Target: the peptidase C39 domain of CyaB, the cyclolysin secretion/processing ATP-binding protein of Bordetella pertussis.

Target sequence: QCASVPDSGLLCLVMLARYHGLAADPEQLRHEFAEQAFCSETIQLAARRVGLKVRRHRPAPARLPRAPLPAIALDRQGGYFVLARFEPGADQAVLIQRPGQAPARLGQAEFEALWAGELLLC

Starting nanobody (VHH) sequence: QVQLVETGGGLVQPGGSLRLSCTASGFTISDAFMNWVRQAPGKGLEWLSSIFGSGGTTLYADSVKGRFTISRDNAKNTLYLQMNSLQPDDTAVYFCAKLGLSREEAFRVYWGQGTQVTVSS

Predicted structure:
Amino acid sequence: QCASVPDSGLLCLVMLARYHGLAADPEQLRHEFAEQAFCSETIQLAARRVGLKVRRHRPAPARLPRAPLPAIALDRQGGYFVLARFEPGADQAVLIQRPGQAPARLGQAEFEALWAGELLLC
Amino acid sequence: QVQLVETGGGLVQPGGSLRLSCTASGFTISDAFMNWVRQAPGKGLEWLSSIFGSGGTTLYADSVKGRFTISRDNAKNTLYLQMNSLQPDDTAVYFCAKLGLSREEAFRVYWGQGTQVTVSS
Repeated sequence: QCASVPDSGLLCLVMLARYHGLAADPEQLRHEFAEQAFCSETIQLAARRVGLKVRRHRPAPARLPRAPLPAIALDRQGGYFVLARFEPGADQAVLIQRPGQAPARLGQAEFEALWAGELLLC
Repeated sequence: QVQLVETGGGLVQPGGSLRLSCTASGFTISDAFMNWVRQAPGKGLEWLSSIFGSGGTTLYADSVKGRFTISRDNAKNTLYLQMNSLQPDDTAVYFCAKLGLSREEAFRVYWGQGTQVTVSS
């Protein structure tokens, strides 16, 4: 469950919607889904409300560069972040965006320590 | 083209206040994720605050919550940071930043030139 970080899923959905050129109002979505935390099920319902189809996947790490990015990713503490892209290069860096933080460039070991192995893919 | 220009920095005594401004061009500020970020001497970048969405949702880092206020004037396409109760460890270059969320921008961050804030007696 995503109970420990209540707004991260909503904010990641807003960012993903904006990436796809869709309007998403975080206050309207929060109101409409007020009794539910924005975990995977609620994120999928709210995505449909703004014109996105997202589906939950648990890809093997070797398949991750083939995933349609950006995607919403589950962290090990039950929050969500945007997995924006893999940057080619010797260190195989991963660009992520947590809501309300600067973009972060993580090495593979740091990413594996953060990511719980679940994505919400468009 | 995206341009961000910060103004309002300067020298202030401990406990004082400053208001920073960031004038944006090349995009509509109310459509964007806008941020304030600072870099203290010899240190890395520290995110401070964001504002985004039509309703102006705001987020703050714990280190500035209650002392700093982010706001915007959409008619002037300008972002603000009101900084109160300033202390010497708030000394830094302060940057305005846009998170580019369109497909073409792919999470690129656009930076202003920064404005120096120095808190010293």

Every structure and binding outcome described here came from computation, not measurement.

## Mutant 1

The swap p.Leu101Trp replaced a binder CDR3 leucine (numbering is sequential along each chain) that lay against target Met15 and Arg18 and shared a backbone hydrogen bond with target Tyr19. This binder was predicted to underperform the running best, then the starting design. Tryptophan kept those contacts, but losses elsewhere included the bond from binder Ala106 to target Arg85, suggesting that its bulk shifted the loop.

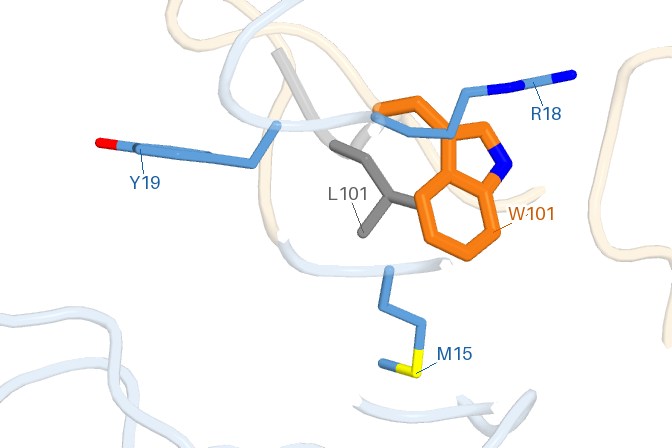
The swap p.Leu101Trp, with the old side chain gray, the new one orange, and target Met15, Arg18 and Tyr19 blue. The close-ups each come from a single predicted structure, whose polar contacts are dashed; a bond that most other predictions lack is treated as absent in the text.

## Mutant 2

Before p.Ser102Val + p.Ala106Asp + p.Phe107Glu, binder Ser102 grazed target Arg18 and Tyr19, the binder's Ala106 backbone bonded to target Arg85, and binder Phe107 nestled among target Met15, Tyr19, Pro70, Val82, Ala84 and Gln97. The combination was a large loss for predicted binding. The binder could not be placed reliably. A charge in the largely hydrophobic phenylalanine pocket was a plausible cause, although no swap was isolated.

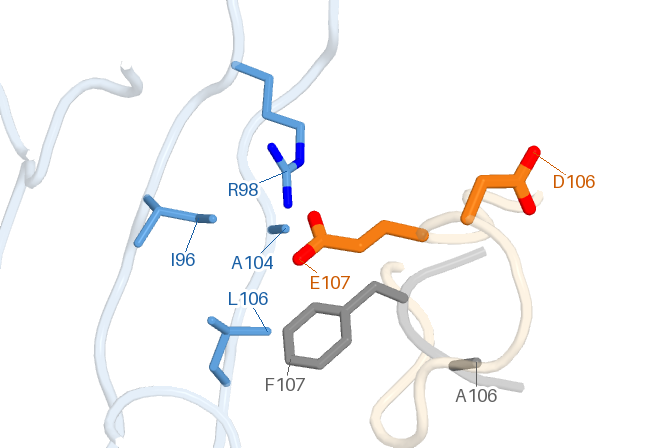
The swaps p.Phe107Glu + p.Ala106Asp, with the old binder superposed on the new pose, near target Ile96, Arg98, Ala104 and Leu106.

## Mutant 3

The swaps p.Leu99Tyr + p.Ala106Gln + p.Val109Leu altered CDR3 residues that contacted target Gln97, Arg85 and Pro103, respectively. Following them, the binder was predicted to bind far more weakly. No dependable pose emerged, perhaps because the loop could not accommodate three larger side chains at once.

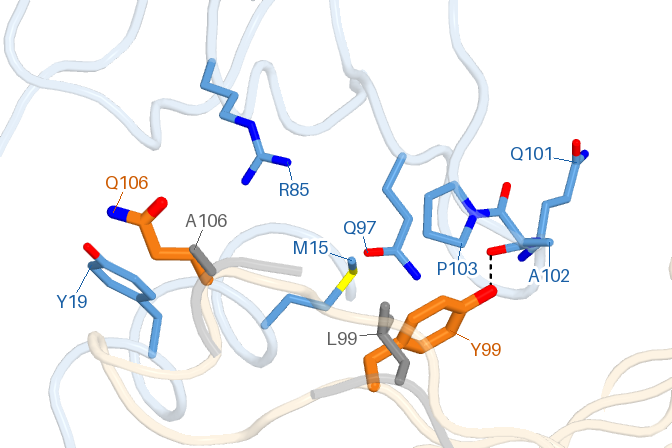
The swaps p.Leu99Tyr + p.Ala106Gln amid target residues including Met15, Tyr19, Arg85 and Gln97.

## Mutant 4

In p.Val109Tyr, the outgoing CDR3 valine had rested on target Pro103. Introduced into the running best, the swap produced a gain in predicted binding and was carried forward. Tyrosine retained the proline contact and also reached target Gln97, touching it and forming a hydrogen bond, while binder Trp111 met target Pro103. These additions apparently outweighed the loss of binder Leu101's backbone bond and binder Phe107's contact with target Gln97.

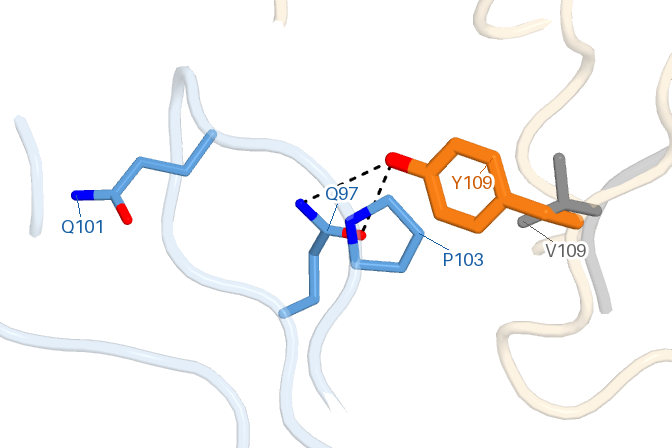
The swap p.Val109Tyr beside target Gln97, Gln101 and Pro103.

## Mutant 5

In CDR2, p.Phe52Ile + p.Gly56Ser replaced a phenylalanine touching target Pro26 and a glycine with no persistent contact. This binder roughly matched the running best in predicted binding and was not kept. Isoleucine met target Leu11 and Pro26, the new serine's backbone bonded to target Glu27, and binder Ser54 bonded to target Asp25. Binder Trp111 left target Pro103, possibly offsetting these gains.

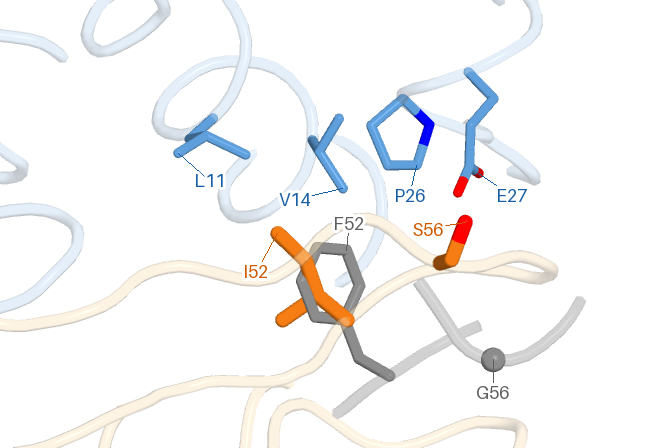
The swaps p.Phe52Ile + p.Gly56Ser with target Leu11, Val14, Pro26 and Glu27.

## Mutant 6

The pair p.Ser102Trp + p.Phe107Ile changed a serine that brushed target Tyr19 and the phenylalanine seated among target Met15, Tyr19, Pro70, Val82 and Ala84. It was a large loss for computed binding. The resulting pose was too uncertain to interpret. Isoleucine may have underfilled the pocket, or tryptophan may have crowded its edge.

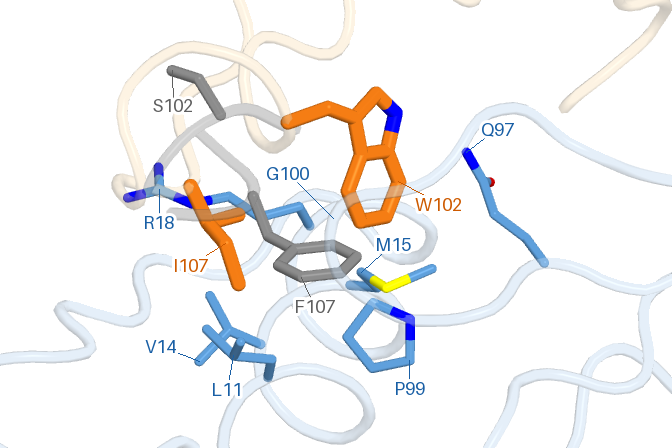
The swaps p.Phe107Ile + p.Ser102Trp, with the old binder superposed on the new pose, near target residues including Leu11, Met15, Arg18 and Gln97.

## Mutant 7

Before p.Phe33Trp + p.Phe52Ile + p.Gly55Ser, CDR1 Phe33 touched target Met15, CDR2 Phe52 touched target Pro26, and CDR2 Gly55 had no regular partner. Following these swaps, the binder was predicted to bind more strongly and became the running best. Tryptophan spanned target Leu11, Val14 and Met15, isoleucine only skimmed target Leu11, and serine hydrogen-bonded to target Asp25. Broader coverage of the hydrophobic helix face probably helped, although this mutant alone could not apportion credit.

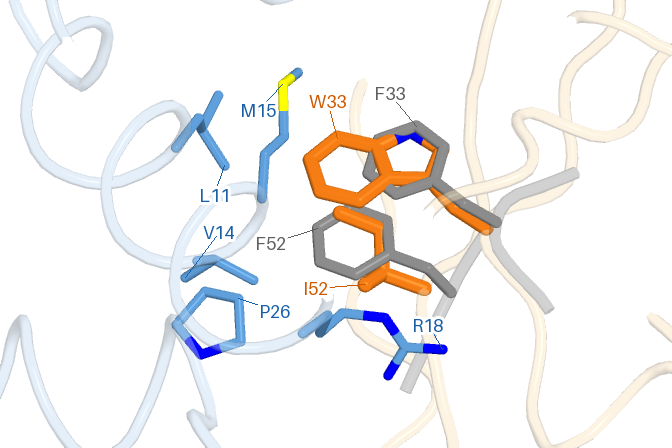
The swaps p.Phe33Trp + p.Phe52Ile with target Leu11, Val14, Met15, Arg18 and Pro26.

## Mutant 8

The swap p.Ser30Gly removed a CDR1 side chain that made no lasting target contact. Introduced into the running best, it produced essentially no net change in predicted binding and was set aside. Glycine was likewise unengaged, consistent with a position outside the interface.

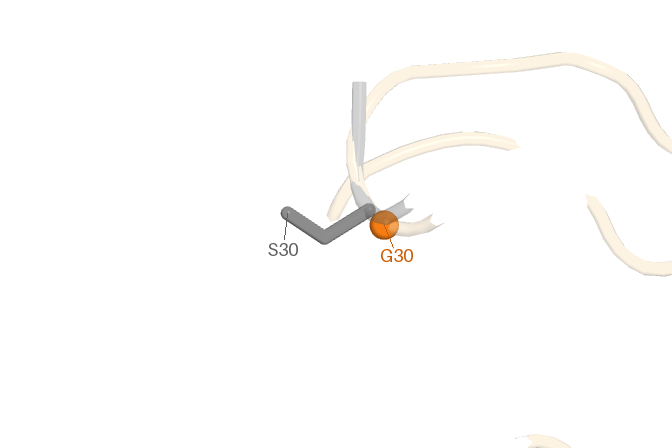
The swap p.Ser30Gly, with no target residue near enough to draw.

## Mutant 9

The set p.Asp31Trp + p.Thr57Phe + p.Phe107Ile replaced a CDR1 aspartate whose backbone bonded to target Arg18, a CDR2 threonine against target Pro26 and Glu27, and the pocket phenylalanine. This binder was predicted to underperform the running best. The backbone bond survived and binder Phe57 added target Leu11 and Arg30, but binder Ile107 did not reach target Met15 or Val82. Poorer pocket filling may have outweighed the added contacts.

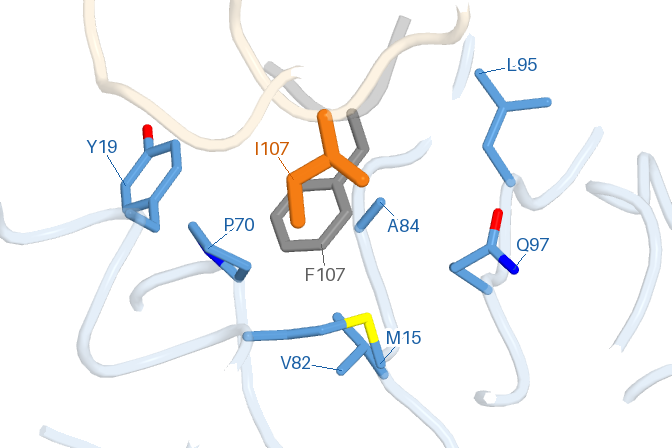
The swap p.Phe107Ile among target Met15, Tyr19, Pro70, Val82, Ala84, Leu95 and Gln97.

## Mutant 10

Before p.Ala32Asp + p.Trp33Phe + p.Glu104Ala, binder Ala32 grazed target Arg18, binder Trp33 covered target Leu11, Val14 and Met15, and CDR3 Glu104 had no stable contact. The combination was a loss for predicted binding. Phenylalanine fell short of target Leu11, the other new residues added no contacts, and binder Ser55 lost its bond to target Asp25. The smaller ring was a likely contributor.

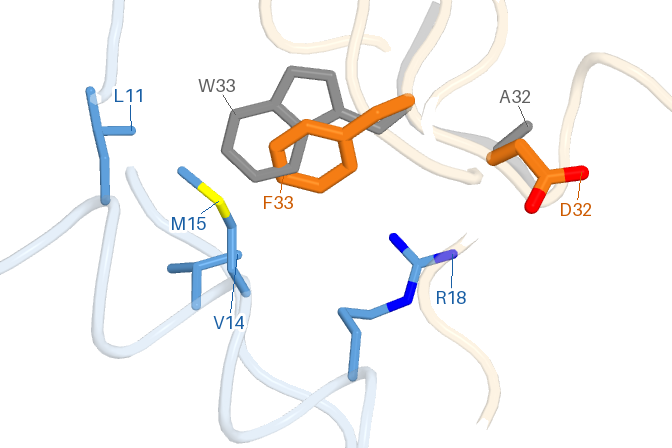
The swaps p.Trp33Phe + p.Ala32Asp with target Leu11, Val14, Met15 and Arg18.

## Mutant 11

The swaps p.Ile52Leu + p.Ala106Tyr + p.Tyr109Val replaced an isoleucine skimming target Leu11, the alanine bonded to target Arg85, and the tyrosine engaging target Gln97 and Pro103. Following them, modelled binding was far weaker. Leucine made only glancing contacts, and binder Tyr106 added interactions with target Tyr19, Pro70, Ala84 and Arg85, but valine gave up target Gln97. That loss probably contributed, although the contacts did not explain the size of the drop.

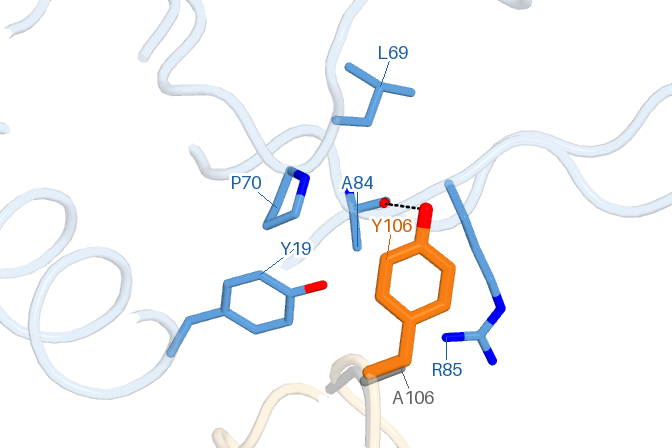
The swap p.Ala106Tyr with target Tyr19, Leu69, Pro70, Ala84 and Arg85.

## Mutant 12

On its own, p.Tyr109Val removed the ring that lay against target Gln97 and Pro103. Introduced into the running best, it produced a loss in predicted binding. Valine held only the proline, supporting the inference that tyrosine's reach and hydrogen bond to the glutamine mattered.

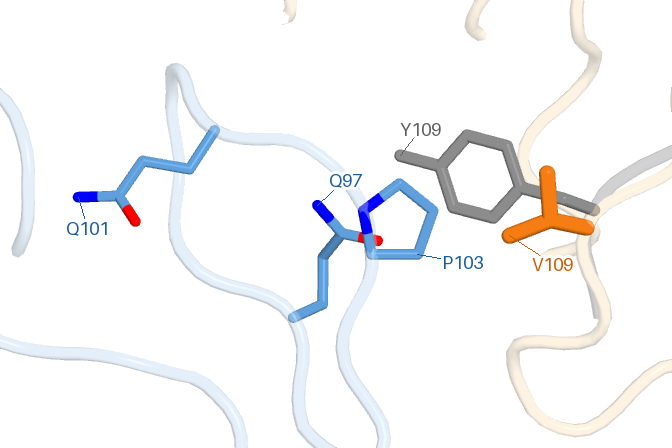
The swap p.Tyr109Val beside target Gln97, Gln101 and Pro103.

## Mutant 13

The single reversion p.Trp33Phe replaced the indole spanning target Leu11, Val14 and Met15. This binder was computed to underperform the running best. Phenylalanine touched only the methionine, which binder Leu99 no longer contacted. The comparison isolated a benefit of tryptophan, probably its wider nonpolar surface against the helix.

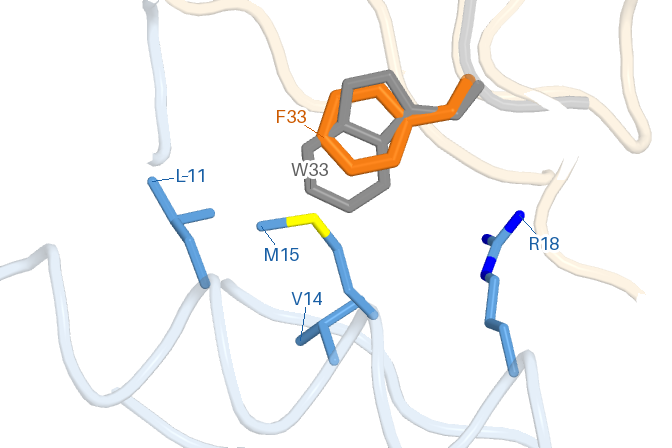
The swap p.Trp33Phe with target Leu11, Val14, Met15 and Arg18.

## Mutant 14

The swap p.Ala106Tyr enlarged a CDR3 residue that held target Arg85 through its backbone. It was a loss for modelled binding. Tyrosine kept that bond but added no contact of its own. Nearby hydrogen bonds formed, while binder Trp33, Leu45 and Leu99 parted from target Val14, Ala102 and Met15, respectively. The extra bulk may have shifted the binder at the expense of hydrophobic packing.

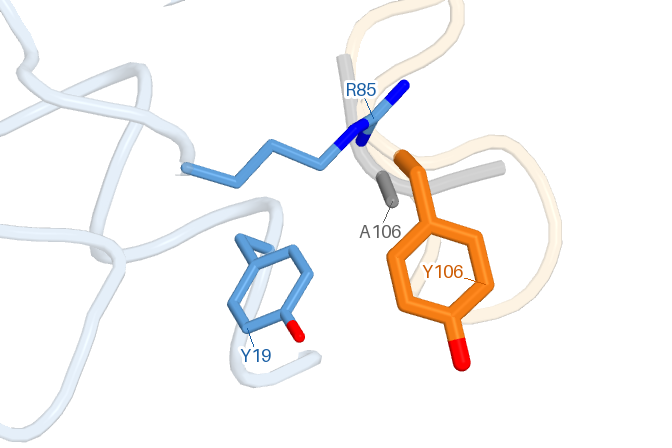
The swap p.Ala106Tyr beside target Tyr19 and Arg85.

## Mutant 15

In p.Tyr109Leu, an aliphatic side chain replaced the tyrosine engaging target Gln97 and Pro103. Following the swap, the binder was expected to bind more weakly. Leucine, like valine, touched only the proline, suggesting that hydrophobic bulk alone could not replace the ring and its hydroxyl.

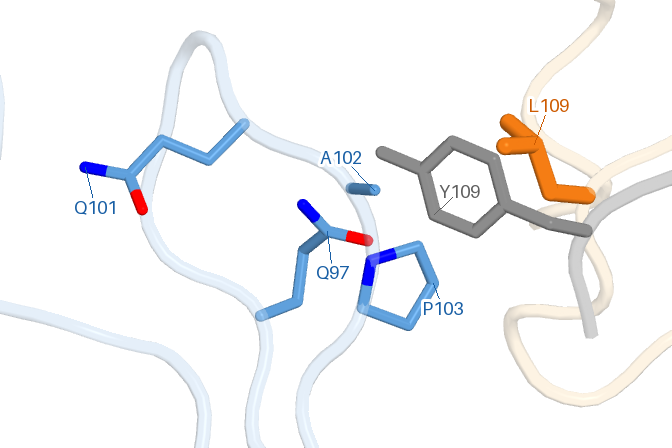
The swap p.Tyr109Leu with target Gln97, Gln101, Ala102 and Pro103.

## Mutant 16

The swap p.Leu99Tyr changed a CDR3 leucine lying against target Met15 and Gln97. Introduced into the running best, it produced a loss in computed binding. Tyrosine hydrogen-bonded to target Gln97 and the backbone of target Gln101 but left the methionine, and binder Trp33 lost target Val14. The new polar bonds apparently did not repay the lost nonpolar contacts.

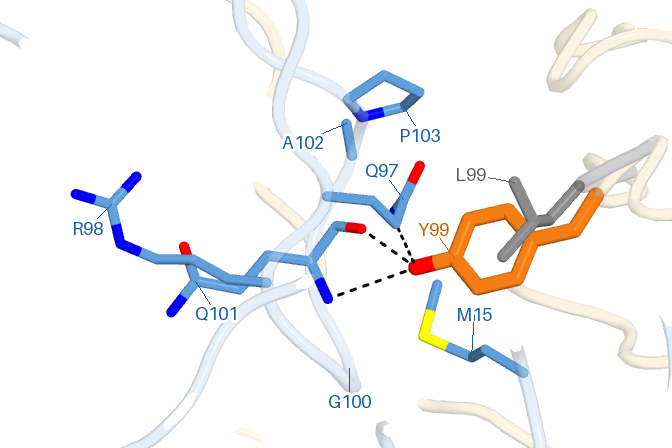
The swap p.Leu99Tyr amid target residues including Met15, Gln97 and Gln101.

## Mutant 17

Before p.Asp31Asn + p.Leu101Met + p.Ala106Arg, the aspartate and alanine backbones bonded to target Arg18 and Arg85, respectively, and the leucine touched target Met15 and Arg18. This binder was predicted to underperform the running best by a wide margin. Asparagine and methionine preserved their predecessors' contacts, but binder Arg106 brought a positive charge close to target Arg85. Repulsion was a likely cause, though not tested separately.

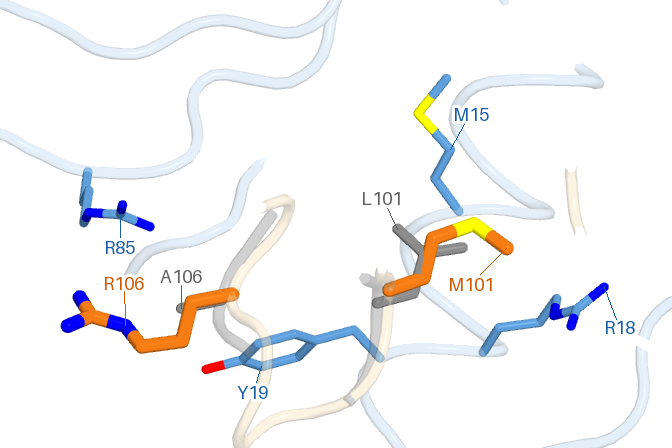
The swaps p.Leu101Met + p.Ala106Arg with target Met15, Arg18, Tyr19 and Arg85.

## Mutant 18

The pair p.Ser54Gly + p.Gly56Ser changed CDR2 residues that lacked consistent target contacts. It was a slight gain for predicted binding and was carried forward. Neither new residue engaged the target, but target Arg18 now bonded to the backbone of binder Gly53 instead of binder Asp31, and binder Ser55 released target Asp25. Moving the glycine may have eased the loop's conformation; the contacts offered no clear explanation.

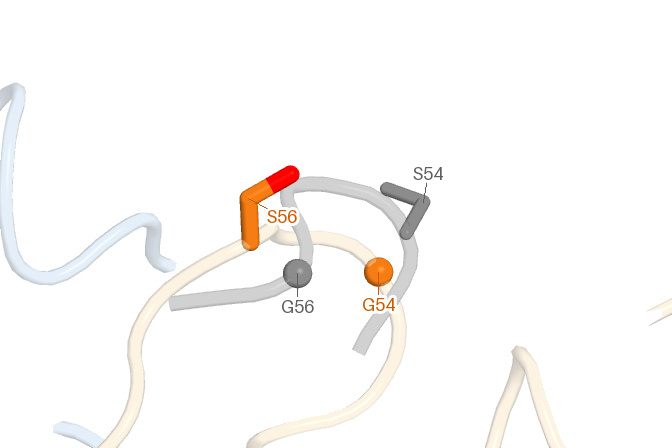
The swaps p.Ser54Gly + p.Gly56Ser, with no target residue near enough to draw.

## Mutant 19

The swap p.Phe107Trp enlarged the ring seated among target Met15, Tyr19, Pro70, Val82 and Ala84. Following it, the binder was predicted to bind more weakly. Tryptophan kept those partners and added target Leu95 and Gln97, but binder Tyr109 lost its hold on that glutamine and binder Leu99 left target Met15. The larger ring probably displaced useful neighbours.

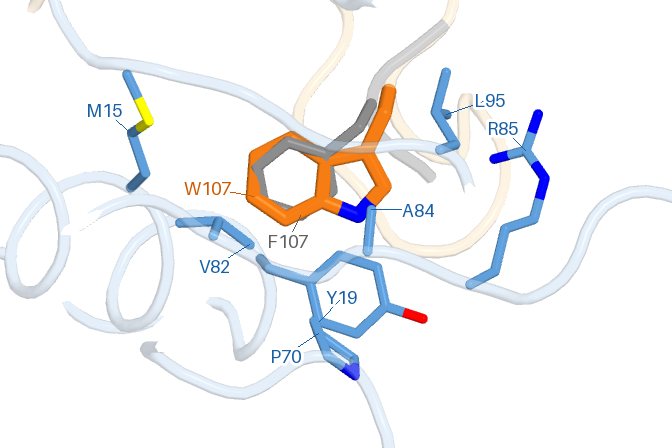
The swap p.Phe107Trp among target Met15, Tyr19, Pro70, Val82, Ala84, Arg85 and Leu95.

## Final design and target preferences

The overall best was mutant 18, which carried p.Phe33Trp + p.Phe52Ile + p.Ser54Gly + p.Gly55Ser + p.Gly56Ser + p.Val109Tyr. It had a confidently modelled interface and was predicted to bind far better than the starting design.

Final sequence: QVQLVETGGGLVQPGGSLRLSCTASGFTISDAWMNWVRQAPGKGLEWLSSIIGGSSTTLYADSVKGRFTISRDNAKNTLYLQMNSLQPDDTAVYFCAKLGLSREEAFRYYWGQGTQVTVSS

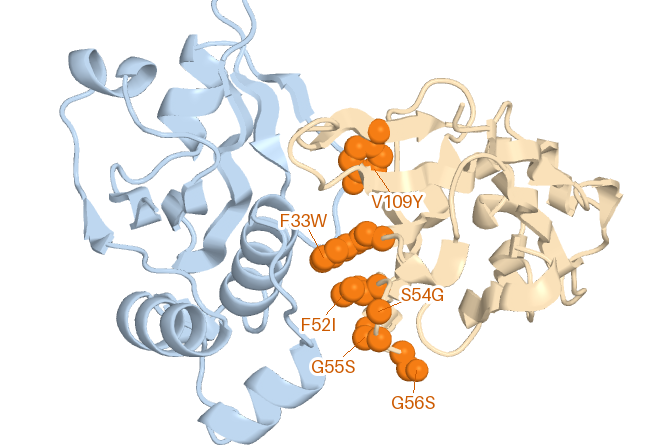
The final complex, with the target pale blue, the binder pale orange and side chains differing from the start as orange spheres.

The predictions favored three aromatic binder residues, each sized to its site. Trp33 covered the target helix at Leu11, Val14 and Met15. Phe107 filled the pocket formed by target Met15, Tyr19, Pro70, Val82 and Ala84. Tyr109 lay on target Pro103 while hydrogen-bonding to target Gln97. Around these, the predictions favored leucines at binder positions 99 and 101 against target Met15, and a small alanine at 106 with its backbone bonded to target Arg85. Framework Leu45, Trp47 and Trp111 lined the target loop from Gly100 to Pro103 but were never varied, while binder position 30 and parts of CDR2 tolerated change.

The predictions disfavored smaller side chains at binder positions 33 and 109 and larger aromatics at 99, 101, 106 and 107. Charge at 106, and glutamate or isoleucine at 107, also appeared best avoided, although these occurred only in combined swaps. Extra contacts were generally not favored when they came at the cost of the aromatic anchors and their hydrophobic neighbours.